# A nanobody against the epsilon subunit of bacterial ATP synthase

The starting design is a 114-residue nanobody that sits against strands, a loop and a helix of its target, the epsilon subunit of a bacterial F0F1 ATP synthase. Every structure and binding outcome here is a computer prediction, and none comes from an experiment.

Target sequence: MTLLLSVPTGVVLDVPVTKVSGESDRGSFTLLPRHADGAMLLRPGLLSYVGEDGAEVFVAVDEGVLVKAGEQVRVACMRAVVAGDLEGARSALARHLRERSEHERKARSVLMALEADVLRRLGELR

Starting nanobody: QVQLVESGGGLVQVGGSLRLSCVVSGSINDNYSMGWYRQAPGKRREMVADIFNNDDTNYAGSVKGRFTISRDNAKKTSYLQMNNVKPEDTGVYYCRLIFRRTYWGQGTQVTVSS

Predicted structure:
Amino acid sequence: MTLLLSVPTGVVLDVPVTKVSGESDRGSFTLLPRHADGAMLLRPGLLSYVGEDGAEVFVAVDEGVLVKAGEQVRVACMRAVVAGDLEGARSALARHLRERSEHERKARSVLMALEADVLRRLGELR
Amino acid sequence: QVQLVESGGGLVQVGGSLRLSCVVSGSINDNYSMGWYRQAPGKRREMVADIFNNDDTNYAGSVKGRFTISRDNAKKTSYLQMNNVKPEDTGVYYCRLIFRRTYWGQGTQVTVSS
């Protein structure tokens, strides 16, 4: 089974794996080579994989999409930090969630201001 | 195929500076994370600093403000700049690479003398 993890800047991981685990919008999941094909939404959280050497690697991910098609698992997300161990990944995730919460508040304020401006301009065209 | 070559260890006076280097030998792309760990005699190996694939950094509390981790993607090299060293910084320093899996270097000795 192969894990292909991509972010907007390119491919972060392209590795043979025996197991992929993580958090979806429907809860925790584990994918093995025989797992049924499908797609799921990922929540911001920890993703992990086990390589052919049996070692587990942890990755802090943002929300995204996971697709399993045969022996290929494709993940597309906005950010991914390959931290290696669980403690490092938890720290990276915690930092990311704090930064993202601040950015989301700022983006929401800008979008609300733009929305109000658009509605005002549309009202002028009546 | 992938090997780590550490260098820059040695003797340094208390309050002095030392720069460690770790060069990745082999074929890798820019999506890697590196770190430095150390082990003092009779103690467990501990994290000193990490630099992740997105260039975020993390430091142990005991070295924060004194040590700086960086990397040069063109040279596939990680650096640990050690400033204002203390006797407790004495130990074997190990490079760690995460590229698809984890790789460890052989270690380089740092000895802080008065």

Residues are numbered sequentially along each chain, not by an antibody scheme. All three binder loops take part: CDR1 reaches the target's Val11, Val12 and Val82, and CDR2 covers its Ala80 to Ala83 stretch and reaches Arg95. In CDR3, the binder's Arg96 and Arg101 form salt bridges with the target's Asp85 and Asp53. Each mutant is made from the running best and compared with it.

## D50E

What does lengthening the binder's Asp50 do? D50E is predicted to be harmful. This CDR2 aspartate has no stable partner on the target, and the glutamate mutant cannot be placed reliably, so the contacts offer no explanation.

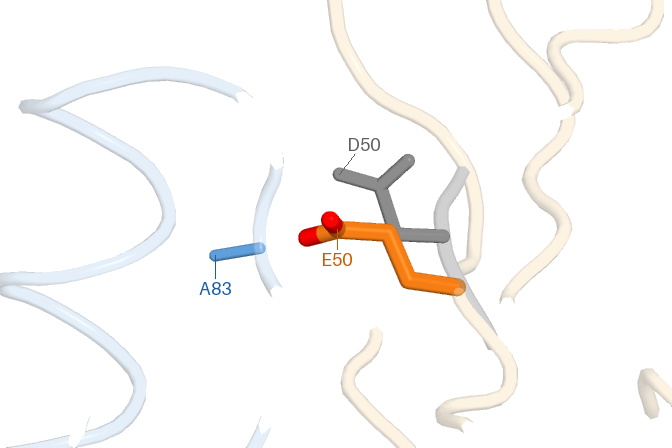
D50E near the target's Ala83, with the old side chain gray, the new one orange and target residues blue. These views use one predicted model apiece and draw its polar contacts as dashes; the text follows the consensus of the predictions, so the two can differ.

## N31D

How does a negative charge at binder position 31 fare? N31D is predicted to diminish binding greatly. Asn31, in CDR1, hydrogen-bonds to the backbone of the target's Val11 and rests against Val12, whereas the mutant's position is uncertain. Aspartate keeps the shape but lacks the amide's hydrogen-bond donor, which may matter in this pose.

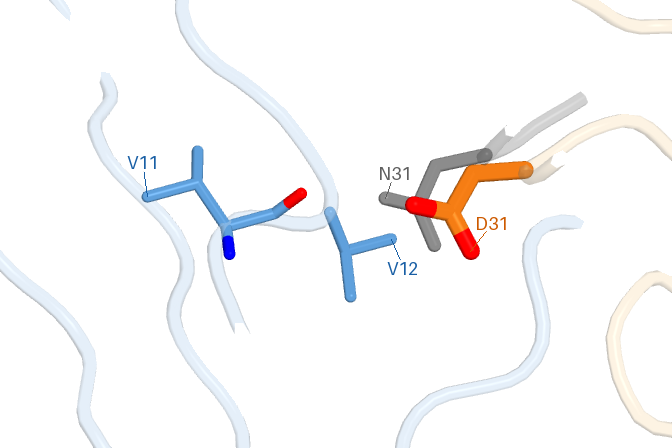
N31D with the target's Val11 and Val12.

## I98Y

What if the binder's Ile98 becomes aromatic? I98Y is computed to be strongly unfavorable. This CDR3 isoleucine lies against the target's Ala83 and Gly84, and no dependable complex emerges with tyrosine. A large ring may be hard to fit so close to the target's backbone.

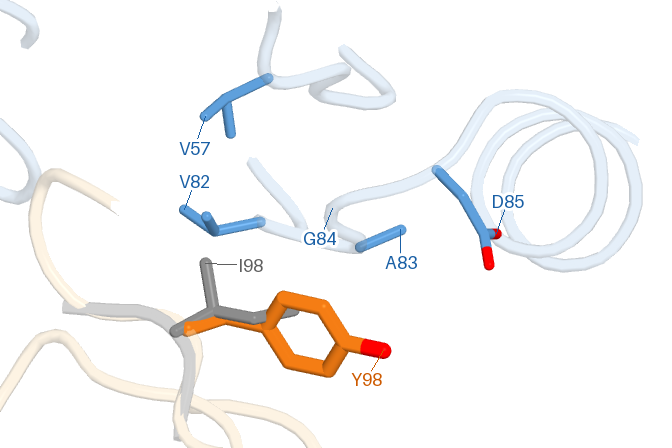
I98Y laid onto the earlier design's pose, with the target's Val57 and Val82 to Asp85.

## D56Y

What about a ring in place of the binder's Asp56? The predicted effect of D56Y is negative. The CDR2 aspartate only grazes the target's Arg79 and Arg95, and the mutant has no well-defined placement. An acid may complement these arginines even without close contact.

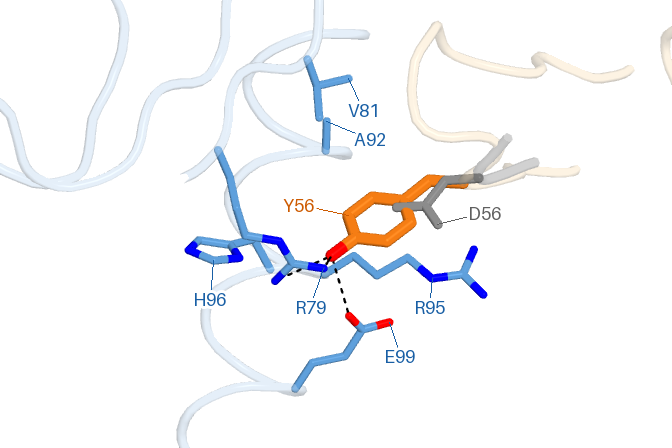
D56Y with target residues including Arg79, Val81, Ala92 and Arg95.

## R100N

How does a short amide compare with the binder's Arg100? R100N is predicted to be very harmful. The CDR3 arginine leans on the target's Val15 and hydrogen-bonds through its own backbone to Tyr49. The mutant cannot be positioned with confidence, perhaps because asparagine is too short to cover the valine.

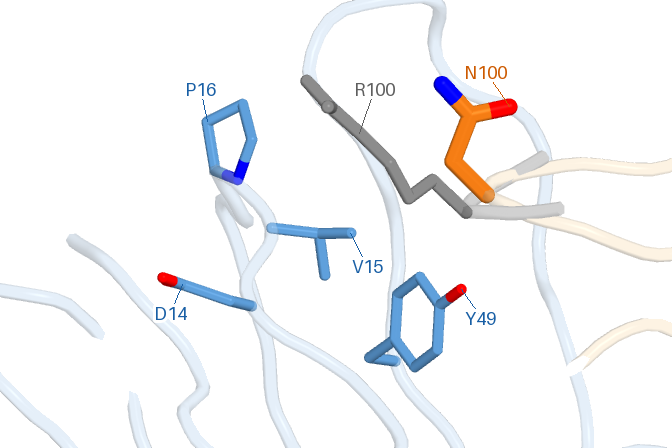
R100N with the target's Asp14, Val15, Pro16 and Tyr49.

## N53V

What happens when the binder's Asn53 turns nonpolar? N53V is predicted to diminish binding sharply. This CDR2 asparagine hydrogen-bonds to the backbone of the target's Ala80 and Val82 and also touches Val82. Valine's side chain cannot form such bonds, a likely reason the mutant finds no clear binding position.

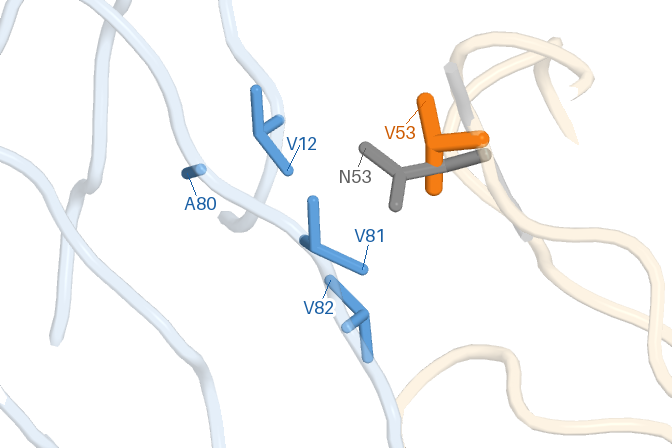
N53V laid onto the earlier design's pose, with the target's Val12 and Ala80 to Val82.

## N31L

How does leucine do at binder position 31? N31L is computed to be unfavorable, and the starting design remains the running best. Leucine could in principle touch the target's Val12, but it cannot reproduce asparagine's hydrogen bond to Val11. The modelled complex is too uncertain to show what it does instead.

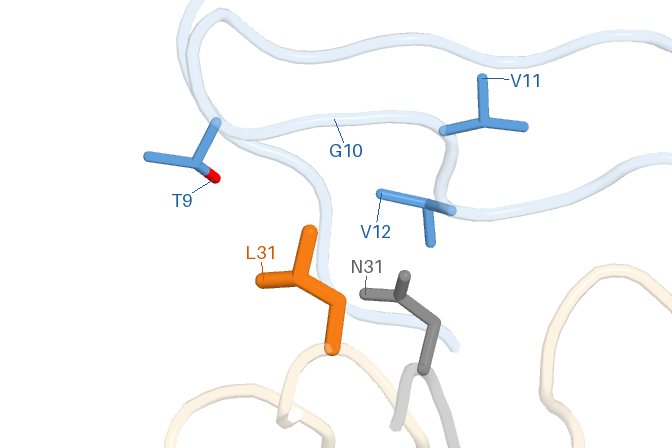
N31L with the target's Thr9 to Val12.

## R100Q

What does glutamine do in place of the binder's Arg100? R100Q is predicted to boost binding and becomes the running best. Gln100 keeps the contact with the target's Val15 and the bond to Tyr49, and adds a hydrogen bond to the backbone of Asp14. The positive charge is apparently dispensable, while reach may matter, since glutamine is one carbon longer than asparagine.

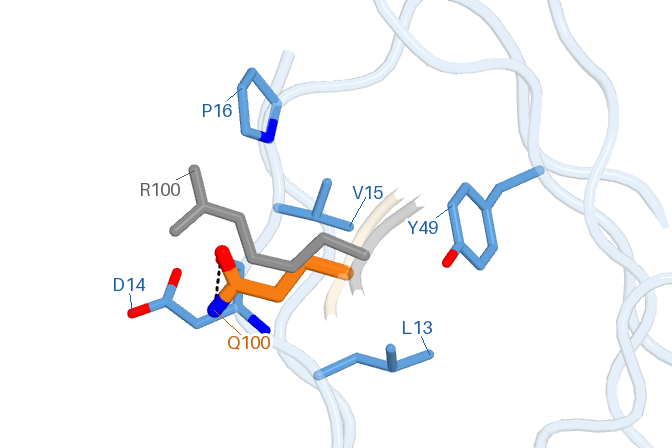
R100Q with the target's Leu13 to Pro16 and Tyr49.

## N53I

With Gln100 in place, how does isoleucine fare at binder position 53? The predicted effect of N53I is strongly negative. Like valine, isoleucine cannot replace asparagine's bonds to the target's Ala80 and Val82, and it yields no trustworthy pose. Extra nonpolar surface seems a poor substitute for pairing with the strand's backbone.

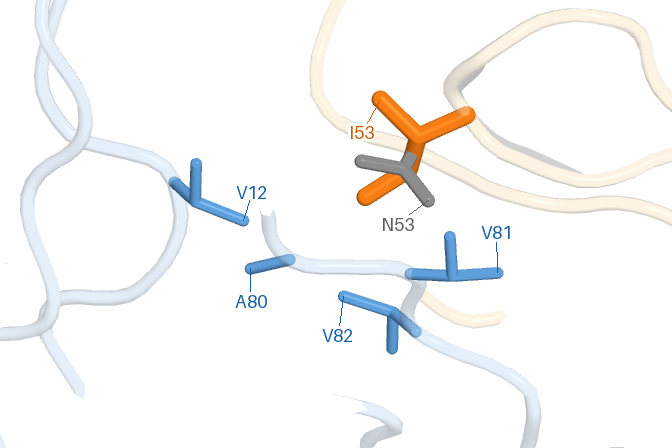
N53I laid onto the earlier design's pose, with the target's Val12 and Ala80 to Val82.

## N31L with Gln100 present

What does leucine at binder position 31 do in this background? Here N31L is predicted to be very harmful. Asn31 still bonds to the target's Val11 and touches Val12, and replacing it again leaves the placement unresolved. Both aspartate and leucine remove the amide, which suggests that this pose relies on it.

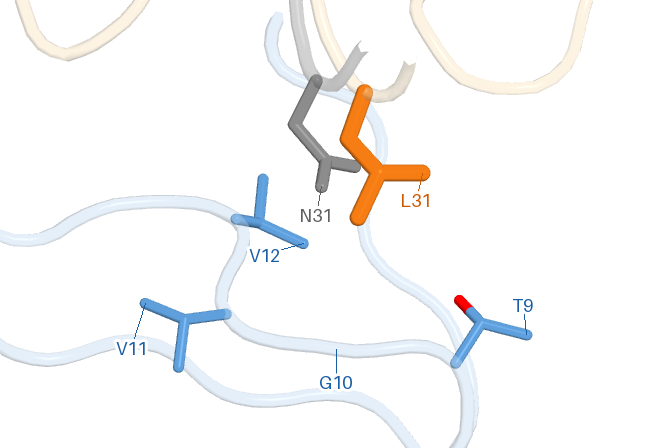
N31L in the Gln100 background, with the target's Thr9 to Val12.

## F52W

What comes of enlarging the binder's Phe52? F52W is predicted to be helpful, and the running best now carries Trp52 and Gln100. The CDR2 phenylalanine touches the target's Val81, Ala83 and Gly88, and tryptophan keeps all three while reaching Ser91 and Ala92 on the helix. The binder's Arg96 also gains a hydrogen bond to the Ala83 backbone. Broader coverage of this largely nonpolar patch plausibly explains the gain.

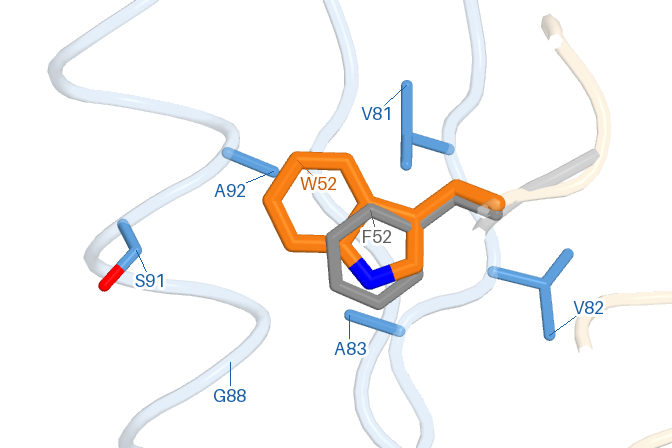
F52W with the target's Val81 to Ala83, Gly88, Ser91 and Ala92.

## D50E with Trp52 present

How does glutamate at binder position 50 behave next to tryptophan? D50E is computed to be unfavorable here and is not kept. Unlike the aspartate, Glu50 reaches the target, bonding to the Gly84 backbone, but it brings its charge close to the target's Asp85.

The binder's Asn54 gains contact with Val81, and its Arg96 now touches Gly84 and bonds to that backbone instead of Ala83's. Meanwhile, Asp85 loses its salt bridge with Arg96 and its hydrogen bond with the binder's Tyr37. Those losses and the repulsion probably outweigh the gains.

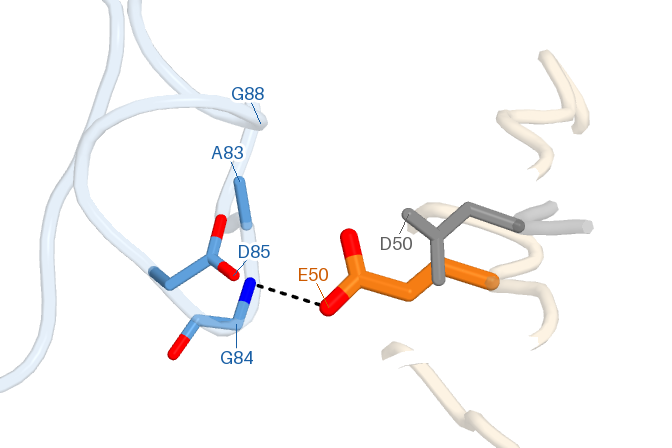
D50E with the target's Ala83, Gly84, Asp85 and Gly88.

## D50E/W52L

What if glutamate at binder position 50 comes with leucine at 52? D50E/W52L is predicted to boost binding, and both mutations join Gln100 in the running best. Glu50 touches the target's Ala83 and bonds to the Gly84 backbone, though it is still near Asp85. Leu52 gives up Ser91 and Ala92 but keeps Val81, Ala83 and Gly88.

The nanobody also shifts. Its framework Tyr37 trades Asp85 for the Gly84 backbone, its Met47 meets Asp85, and its Asn53 touches Val81, while its Asn31 loses its hold on Val11 and Val12. Since Glu50 is unfavorable beside either aromatic residue, the smaller leucine may give it room to settle. Leucine is never tried without Glu50, so the gain belongs to the pair.

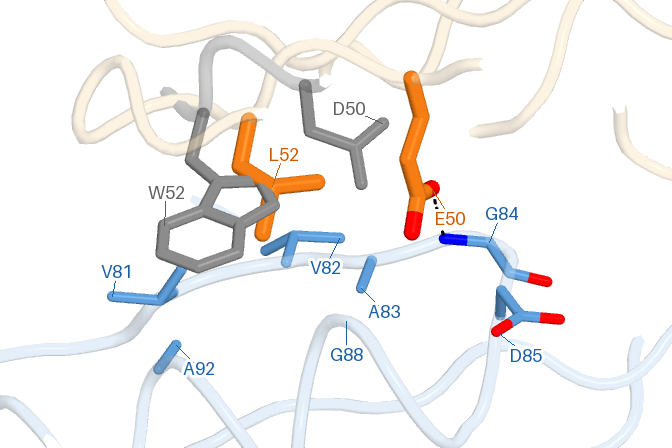
D50E/W52L with the target's Val81 to Asp85, Gly88 and Ala92.

## L52I

How does an isomer of the binder's Leu52 compare? L52I is computed to be highly unfavorable. Leucine fits against the target's Val81, Ala83 and Gly88, but isoleucine gives no convincing arrangement. It branches right next to the backbone, unlike leucine, phenylalanine and tryptophan, so shape may matter as well as nonpolar character.

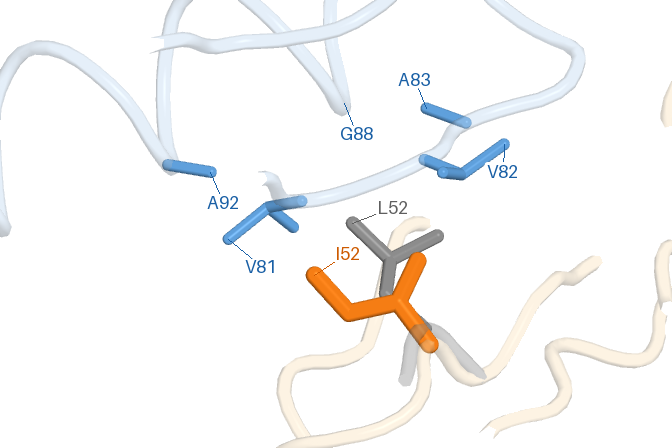
L52I laid onto the earlier design's pose, with the target's Val81 to Ala83, Gly88 and Ala92.

## L52D

And an acid at binder position 52? L52D is predicted to diminish binding severely, and the mutant's placement is unreliable. Aspartate branches where leucine does, but it would probably bury a charge against the target's Val81, Ala83 and Gly88, none of which can neutralize it.

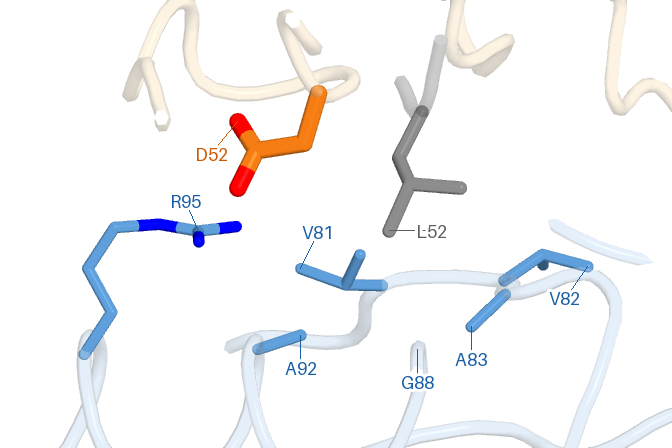
L52D with target residues including Val81, Ala83, Gly88 and Arg95.

## N31D/D55G

What follows from changing the binder's Asn31 and Asp55 together? The predicted effect of N31D/D55G is negative. In the shifted pose, position 31 only brushes the target's Val12 with either side chain, and position 55, in CDR2, makes no lasting contact before or after. The binder's Asn53 does lose its contact with Val81. Glycine might loosen the loop, but neither mutation can be singled out.

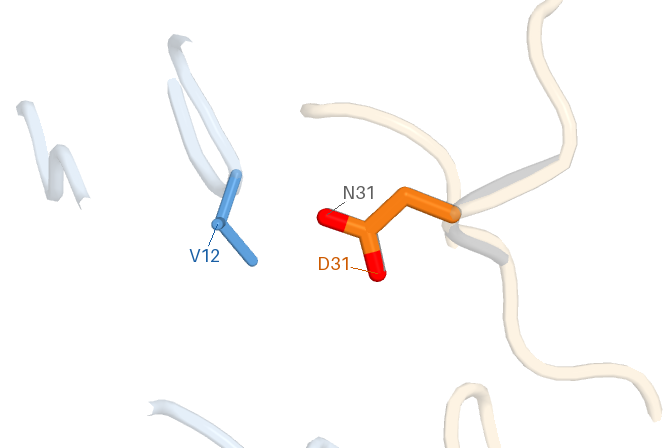
The N31D mutation of this pair, with the target's Val12.

## S33K/D56S

How do lysine at binder position 33 and serine at 56 fare together? S33K/D56S is predicted to be very harmful and is not kept. Ser33, in CDR1, hydrogen-bonds to the backbone of the target's Val82, and Asp56 now forms a salt bridge with its Arg95. The mutant has no credible pose. Lysine may crowd the strand and serine cannot make the salt bridge, so either could be responsible.

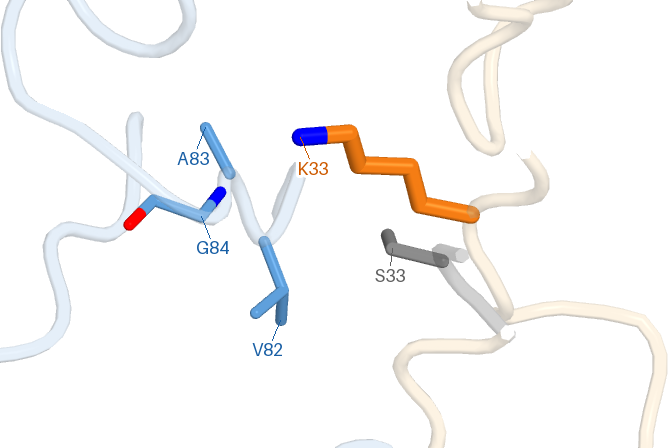
The S33K mutation of this pair, with the target's Val82, Ala83 and Gly84.

## What this target wants from a binder

The best design overall carries D50E/F52L/R100Q relative to the start. It is predicted to bind far better, and its interface is modelled with confidence.

Final nanobody: QVQLVESGGGLVQVGGSLRLSCVVSGSINDNYSMGWYRQAPGKRREMVAEILNNDDTNYAGSVKGRFTISRDNAKKTSYLQMNNVKPEDTGVYYCRLIFQRTYWGQGTQVTVSS

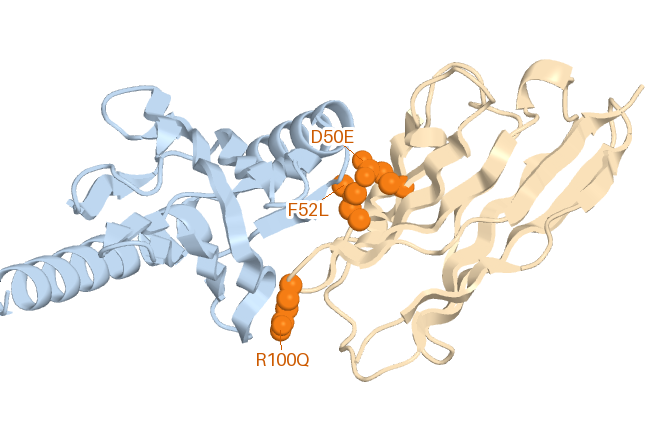
The whole final complex, with the target pale blue, the binder pale orange and side chains that differ from the start as orange spheres.

The predictions favor a binder that hydrogen-bonds to the target's backbone from Ala80 to Gly84. The binder's small, polar Ser33 and Asn53 pair with the strand, while its Tyr37, Glu50 and Arg96 converge on Gly84. Beside them, binder position 52 needs a nonpolar side chain over the target's Val81, Ala83 and Gly88. Tryptophan is favored over phenylalanine with Asp50, and leucine over tryptophan with Glu50, so the two positions are best chosen together.

Around this core, the predictions favor keeping the binder's acidic Asp56 by the target's Arg95 and its aliphatic Ile98, which ends up against the target's Val57 and Val82. Glutamine is preferred at binder position 100, where the final model pairs its backbone with that of the target's Val12 and Asp14.

The predictions argue against branched nonpolar residues at binder position 53, isoleucine or aspartate at 52, tyrosine at 56 or 98, asparagine at 100, and Glu50 beside an aromatic residue at 52. They also favor leaving Asn31 alone, although the evidence is clearest before the pose shifts.